# Editing a minibinder against a bacterial HepT-like protein

How does a binder grip a surface that is part greasy, part acidic and part bare backbone? This site on a bacterial HepT-like domain-containing protein posed that problem. A loop rich in glycine, proline and aliphatic residues lay beside helices bearing aromatic rings and carboxylates, so a partner had to bury carbon without stranding polar groups.

Target sequence: MTPERAFARRLAAEIEHELARLEQLRKELATAPSADDTFTLRARGSMLHDFYSGIERVFVRIAEELNGGVPQGEQWHRQIVTDMSLEIPGVRPAVIDAALAEELADYLRFRHVFRNVYGSLLQAERMRPLEERLPRVLAAFLTQVRTFLAWMTGEPAD

Starting binder, 94 residues: MSLRARLRRFLSRPGSSRRSARRIVRYIYRRALRMGRAGFSVSPRLQRMYFRALLRFKALRDRPGALRAAVLELVRAYRPVLRAYRRDRRRRRR

Predicted starting complex, target first:
Amino acid sequence: MTPERAFARRLAAEIEHELARLEQLRKELATAPSADDTFTLRARGSMLHDFYSGIERVFVRIAEELNGGVPQGEQWHRQIVTDMSLEIPGVRPAVIDAALAEELADYLRFRHVFRNVYGSLLQAERMRPLEERLPRVLAAFLTQVRTFLAWMTGEPAD
Amino acid sequence: MSLRARLRRFLSRPGSSRRSARRIVRYIYRRALRMGRAGFSVSPRLQRMYFRALLRFKALRDRPGALRAAVLELVRAYRPVLRAYRRDRRRRRR
Repeated sequence: MTPERAFARRLAAEIEHELARLEQLRKELATAPSADDTFTLRARGSMLHDFYSGIERVFVRIAEELNGGVPQGEQWHRQIVTDMSLEIPGVRPAVIDAALAEELADYLRFRHVFRNVYGSLLQAERMRPLEERLPRVLAAFLTQVRTFLAWMTGEPAD
Repeated sequence: MSLRARLRRFLSRPGSSRRSARRIVRYIYRRALRMGRAGFSVSPRLQRMYFRALLRFKALRDRPGALRAAVLELVRAYRPVLRAYRRDRRRRRR
């Protein structure tokens, strides 16, 4: 096995490990109570927060290894998502499509809210669409990231 | 500073540093990102050529005897992308 192929396989395995954690989080969220009391909203909010944080860890890993680092500047959280939706000519193909990048931006905006407000101010009507979309968003993310990993390793997807 | 000047600086330092090599990679990425934002794309073959060189750099960067060769290969693989971009820019102006 060549050194470059060995490196790509290790990176892919690290990313697959994160994808498995995201799938476990989806399963946990699917069993979470749907009540709108403050206690339950805080728990559901935490799961949405962790969902996006896991996705971001995948992007950070790709950026650190393949893109020469994480974007610099105050808006790097948004910039890294946008960058993952672009082909970087000669460097790598897009990791996700633009539609998925836009959906992920909604989760990033919620994570900002979750971190900056008292839990008693969380709004069920703002959280519910994110929760309802999460299984489809994660399925798209898994498919698109695994397609990228297959390209990276030179192996078939799945 | 141009890619040529950055490479010359890197090569002028016996035992060239990983930090200097990483700056070259970051420069290439930032330039490539601007090209991507402008809608430029490359053939799958050019895309794969540079990517293979990048992976070799990542795999070999901690081996002192391999670092200089890996950086040279990386810059060599990227030059066709730059040439294609420059040709594309000139064609669009007409």

All structures and binding outcomes here came from computation, and none was measured. Each round edited the reference, the best design up to that point, and was compared with it.

Round 1. L33R and R37L swapped side chains on binder helix 2. L33 had rested on target D83 and I88, while R37 had formed a salt bridge with D83. The swap was predicted to be advantageous and became the reference. R33 kept the leucine's packing and took over the salt bridge, and L37 settled against target L86. Each side chain may have suited its new neighbours better, though their contributions could not be separated.

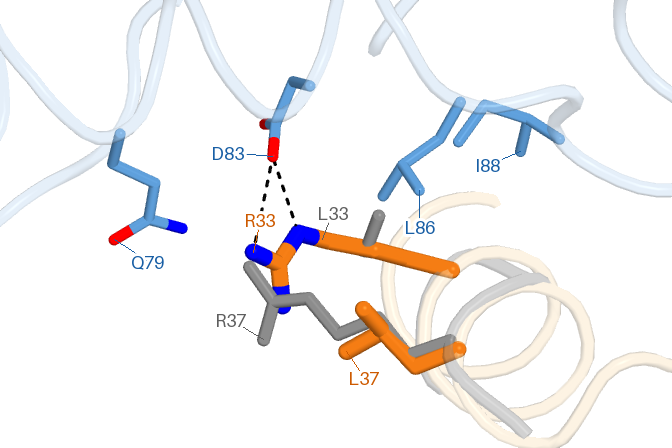
L33R and R37L near target Q79, D83, L86 and I88, with old side chains gray, new ones orange and target residues blue. Only one of the repeated predictions is pictured each time, with dashes for its possible hydrogen bonds; the text goes by what most predictions agree on, which may be fewer bonds.

Round 2. R33L replaced the arginine paired with target D83, and K58R replaced a helix 3 lysine that lay on target F7 and paired with E65. These edits were predicted to be tolerated, and the reference stayed. L33 touched only I88, while R58 kept the lysine's contacts and added a hydrogen bond to the E65 backbone. Either the D83 bridge was dispensable or R58 offset its loss.

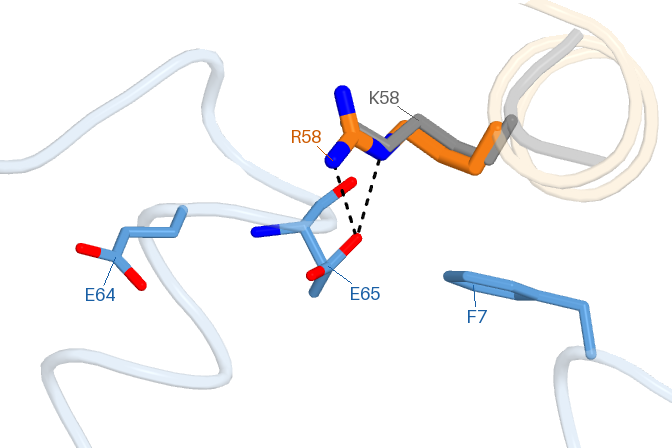
K58R beside target F7, E64 and E65.

Round 3. A32I enlarged an alanine touching target P89, and R33Y replaced the arginine on D83 and I88. The prediction was damaging, so neither was kept. I32 reached I88, P89 and V91, and Y33 hydrogen-bonded to Q79 and D83. However, the salt bridge disappeared, as did binder R26's bond to the target G68 backbone. The extra bulk may have unsettled neighbouring contacts.

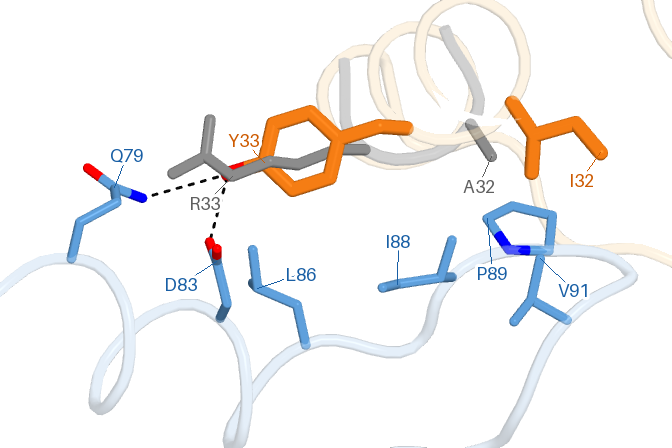
R33Y and A32I among target Q79, D83, I88, P89 and V91.

Round 4. F51I changed a helix 3 ring nestled among target L66, W151 and M152, and V81T changed a helix 4 valine touching G90. Together they were predicted to be severely damaging and were dropped. No reliable bound arrangement emerged. Isoleucine plausibly could not fill the ring's space, although the more polar threonine may also have mattered.

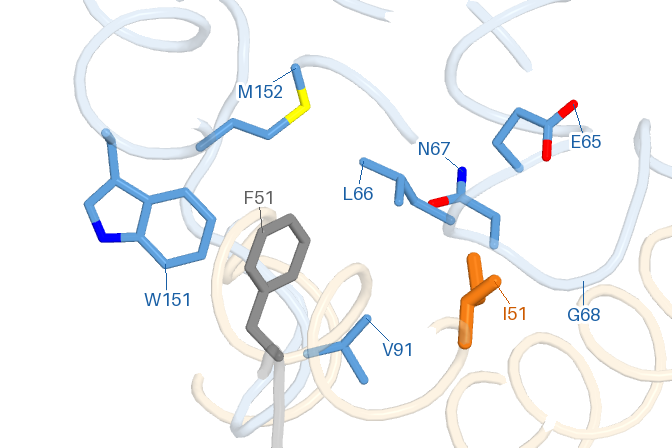
F51I overlaid on the earlier design's pose, near target L66, W151 and M152.

Round 5. L46A and Y50T shortened helix 3 residues: L46 had grazed target G90, and Y50 had covered G90 and V91. This pair was predicted to be highly damaging and was discarded. The variant could not be placed on the target with confidence. Glycine leaves backbone exposed for a flat ring to lie on, so losing the tyrosine seemed the likelier cause.

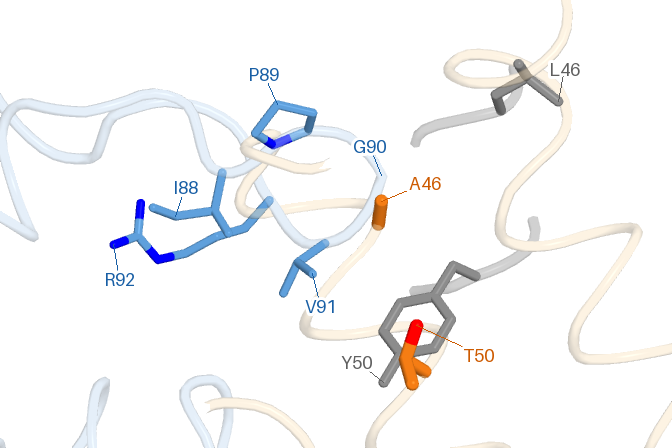
Y50T and L46A overlaid on the earlier design's pose, beside target P89, G90 and V91.

Round 6. R33E reversed the charge facing target D83, and Y50H altered the ring over G90 and V91. The result was predicted to be strongly damaging, leaving the reference unchanged. E33 kept only I88, and H50 hydrogen-bonded to the G90 backbone but lost V91. Repulsion between carboxylates and a smaller ring could both have contributed.

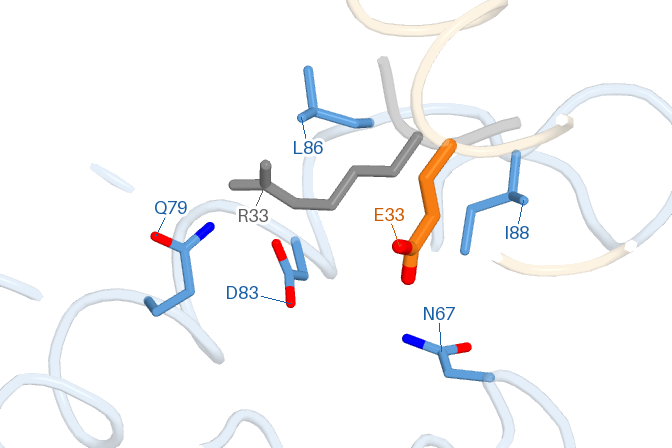
R33E near target Q79, D83 and I88.

Round 7. R26W replaced the arginine bonded to the target G68 backbone. Y29I replaced a tyrosine that packed against N67 and I88 and hydrogen-bonded to N67 and D83. Predicted to be very damaging, the pair was set aside. W26 lay on G68 and G69, and I29 merely packed on N67. Trading hydrogen bonds for greasy contact probably suited this polar edge poorly.

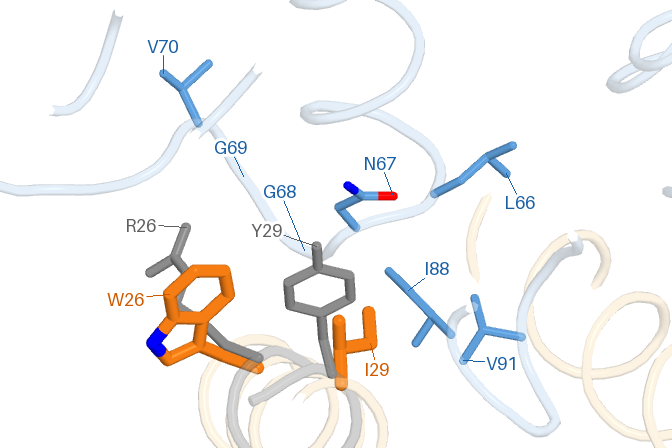
Y29I and R26W near target N67, G68, G69 and I88.

Round 8. G36A added a methyl group to a helix 2 glycine that skimmed target E87 and P89, while L54H changed a leucine resting on L66. The combination was predicted to be advantageous and became the reference. A36 packed against I88 and P89, and H54 stayed on L66. Alanine may have filled a gap and steadied its helix, but the histidine could share the credit.

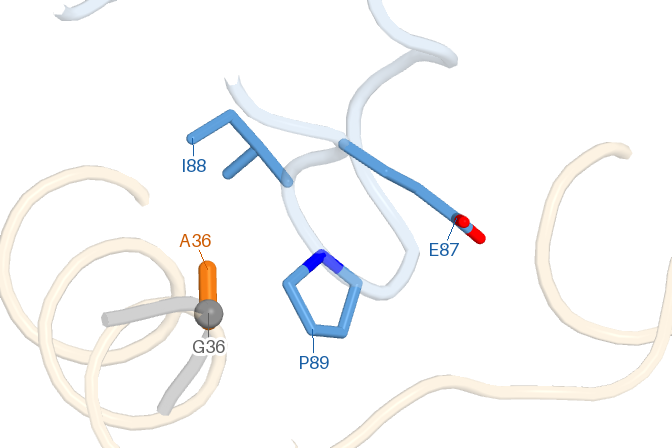
G36A beside target E87, I88 and P89.

Round 9. Y29L replaced the tyrosine contacting target N67, D83 and I88, and V42T changed a binder loop valine on P89. These were predicted to be damaging and were not retained. L29 touched N67 and V91 without the tyrosine's hydrogen bonds. T42 stayed on P89, and its backbone bonded to E87. Binder Q47 also lost its bond to the G90 backbone, so the cost may have been partly indirect.

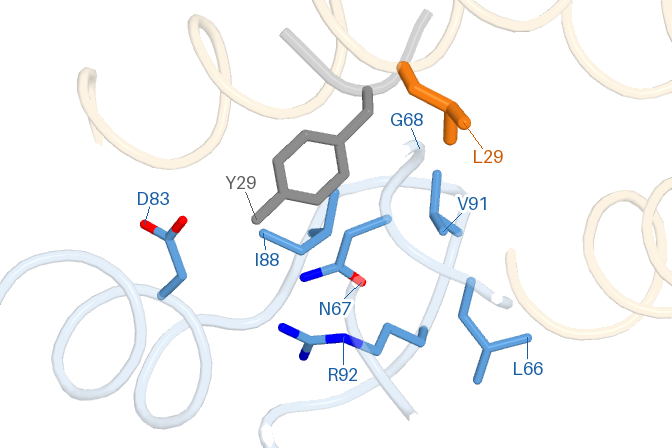
Y29L among target N67, D83, I88 and V91.

Round 10. V42M lengthened the valine on target P89, and Y50N replaced the ring on G90 and V91. The edits were predicted to be severely damaging, and the reference held. M42 reached P89 and G90, but N50 lost V91. Every replacement of Y50 so far had accompanied a large setback, suggesting that its broad ring mattered, though it was never edited alone.

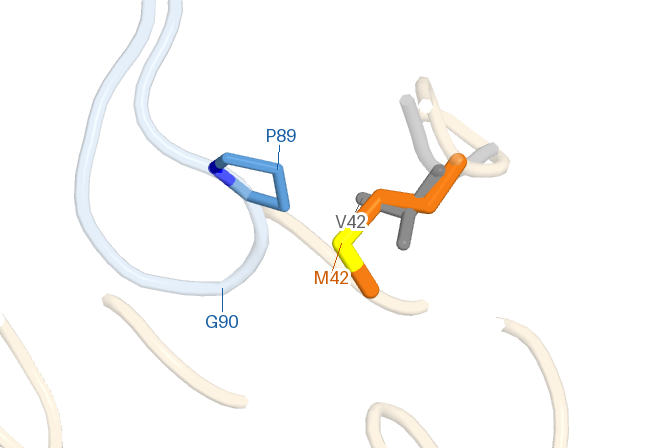
V42M against target P89 and G90.

Round 11. Y29G removed the side chain contacting target N67, D83 and I88, and R52V changed a helix 3 arginine that brushed E4. The pair was predicted to be tolerated but was not adopted. G29 scarcely reached N67, V52 packed on E4, and binder H54 gained a bond to the L66 backbone. Tyrosine was apparently not essential. The contacts did not explain why glycine fared better than isoleucine or leucine, whose partner edits may have been responsible.

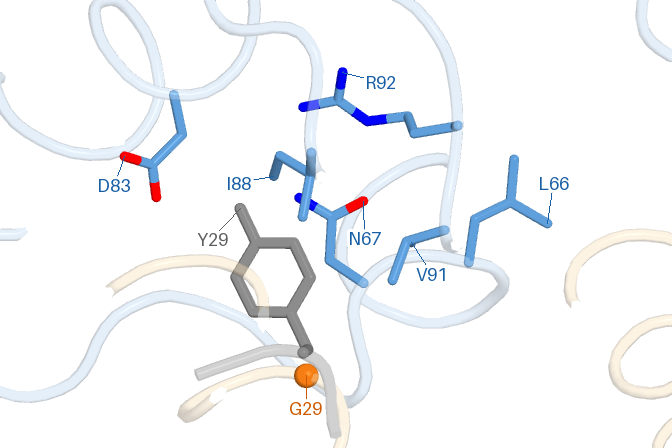
Y29G near target N67, D83 and I88.

Round 12. S17P changed a helix 2 serine with no lasting target contact, and A32Q extended the alanine on target P89. This was predicted to be advantageous, giving a new reference. P17 remained off the interface, while Q32 packed on P89 and V91 and hydrogen-bonded to the P89 backbone. Unlike the earlier isoleucine, glutamine could satisfy an exposed carbonyl. That was a plausible benefit, although proline might have helped through the binder's shape.

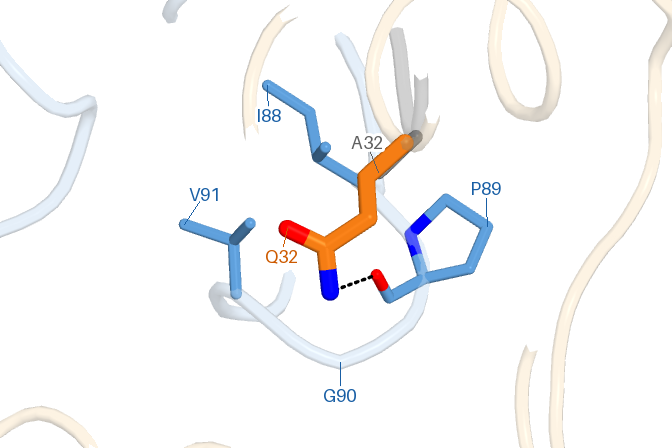
A32Q beside target I88, P89, G90 and V91.

Round 13. L37Q changed a leucine now only grazing target L86, and L55P changed one packed against E4 and F7. The outcome was predicted to be heavily damaging, and both were dropped. Q37 still grazed L86, but P55 made no stable contact, and binder Q32 lost its packing. A proline inside helix 3 probably distorted it as well as removing a hydrophobic contact.

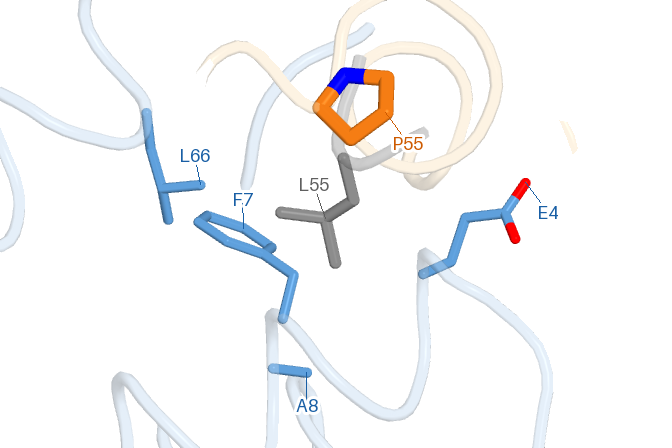
L55P near target E4, F7, A8 and L66.

Round 14. F51M replaced the ring among target L66, W151 and M152, and L60Q changed a helix 3 leucine on P3. Both were left behind after the pair was predicted to be damaging. M51 kept W151 and a backbone bond to G90 but lost L66 and M152, while Q60 hardly reached P3. As in round 4, a non-aromatic side chain seemed a poor fit for this patch.

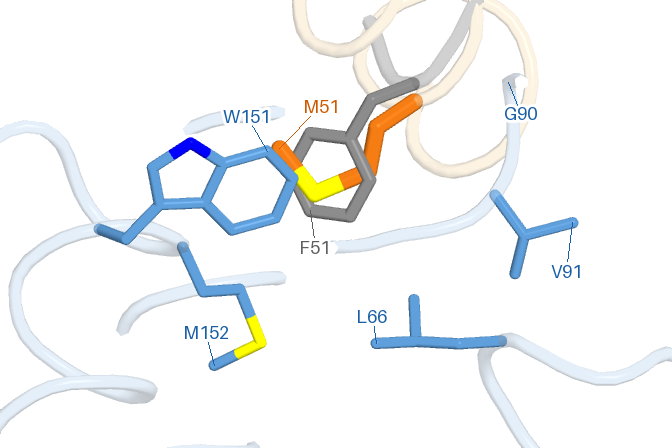
F51M among target L66, G90, W151 and M152.

Round 15. R26V replaced the arginine bonded to the target G68 backbone, and V81F enlarged the valine on P89. The variant was predicted to be damaging and was not kept. V26 only skimmed G68. F81 covered P89 and G90, but binder M35 lost P89. The missing hydrogen bond, crowding at the loop, or both could have been responsible.

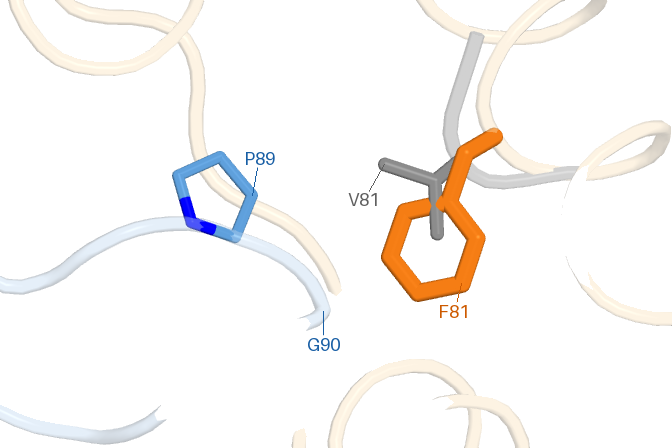
V81F against target P89 and G90.

The best design came from round 12 and carried S17P, A32Q, L33R, G36A, R37L and L54H. It was predicted to be far better than the start, with a confidently modelled interface.

Final binder: MSLRARLRRFLSRPGSPRRSARRIVRYIYRRQRRMALAGFSVSPRLQRMYFRAHLRFKALRDRPGALRAAVLELVRAYRPVLRAYRRDRRRRRR

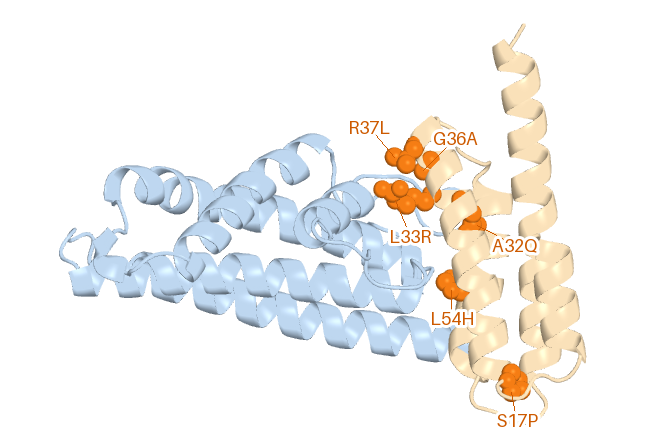
The final complex, with the target pale blue, the binder pale orange and side chains changed from the start shown as orange spheres.

Because edits came in pairs, the preferences at single positions remained inferences. The predictions favored aromatic rings at the binder's centre, with Y50 over target G90 and F51 among L66, W151 and M152. Further along helix 3, they favored leucine at 55 against F7 and a positive side chain at 58 near E65. On helix 2, they favored arginine at 26 for the G68 backbone, glutamine at 32 for the P89 backbone and a small alanine at 36 against I88. Arginine suited position 33 opposite D83, although leucine was tolerated alongside K58R. The changes to avoid were replacing either central ring, putting an acid opposite D83, interrupting helix 3 with proline, and trading backbone hydrogen bonds for hydrophobic bulk.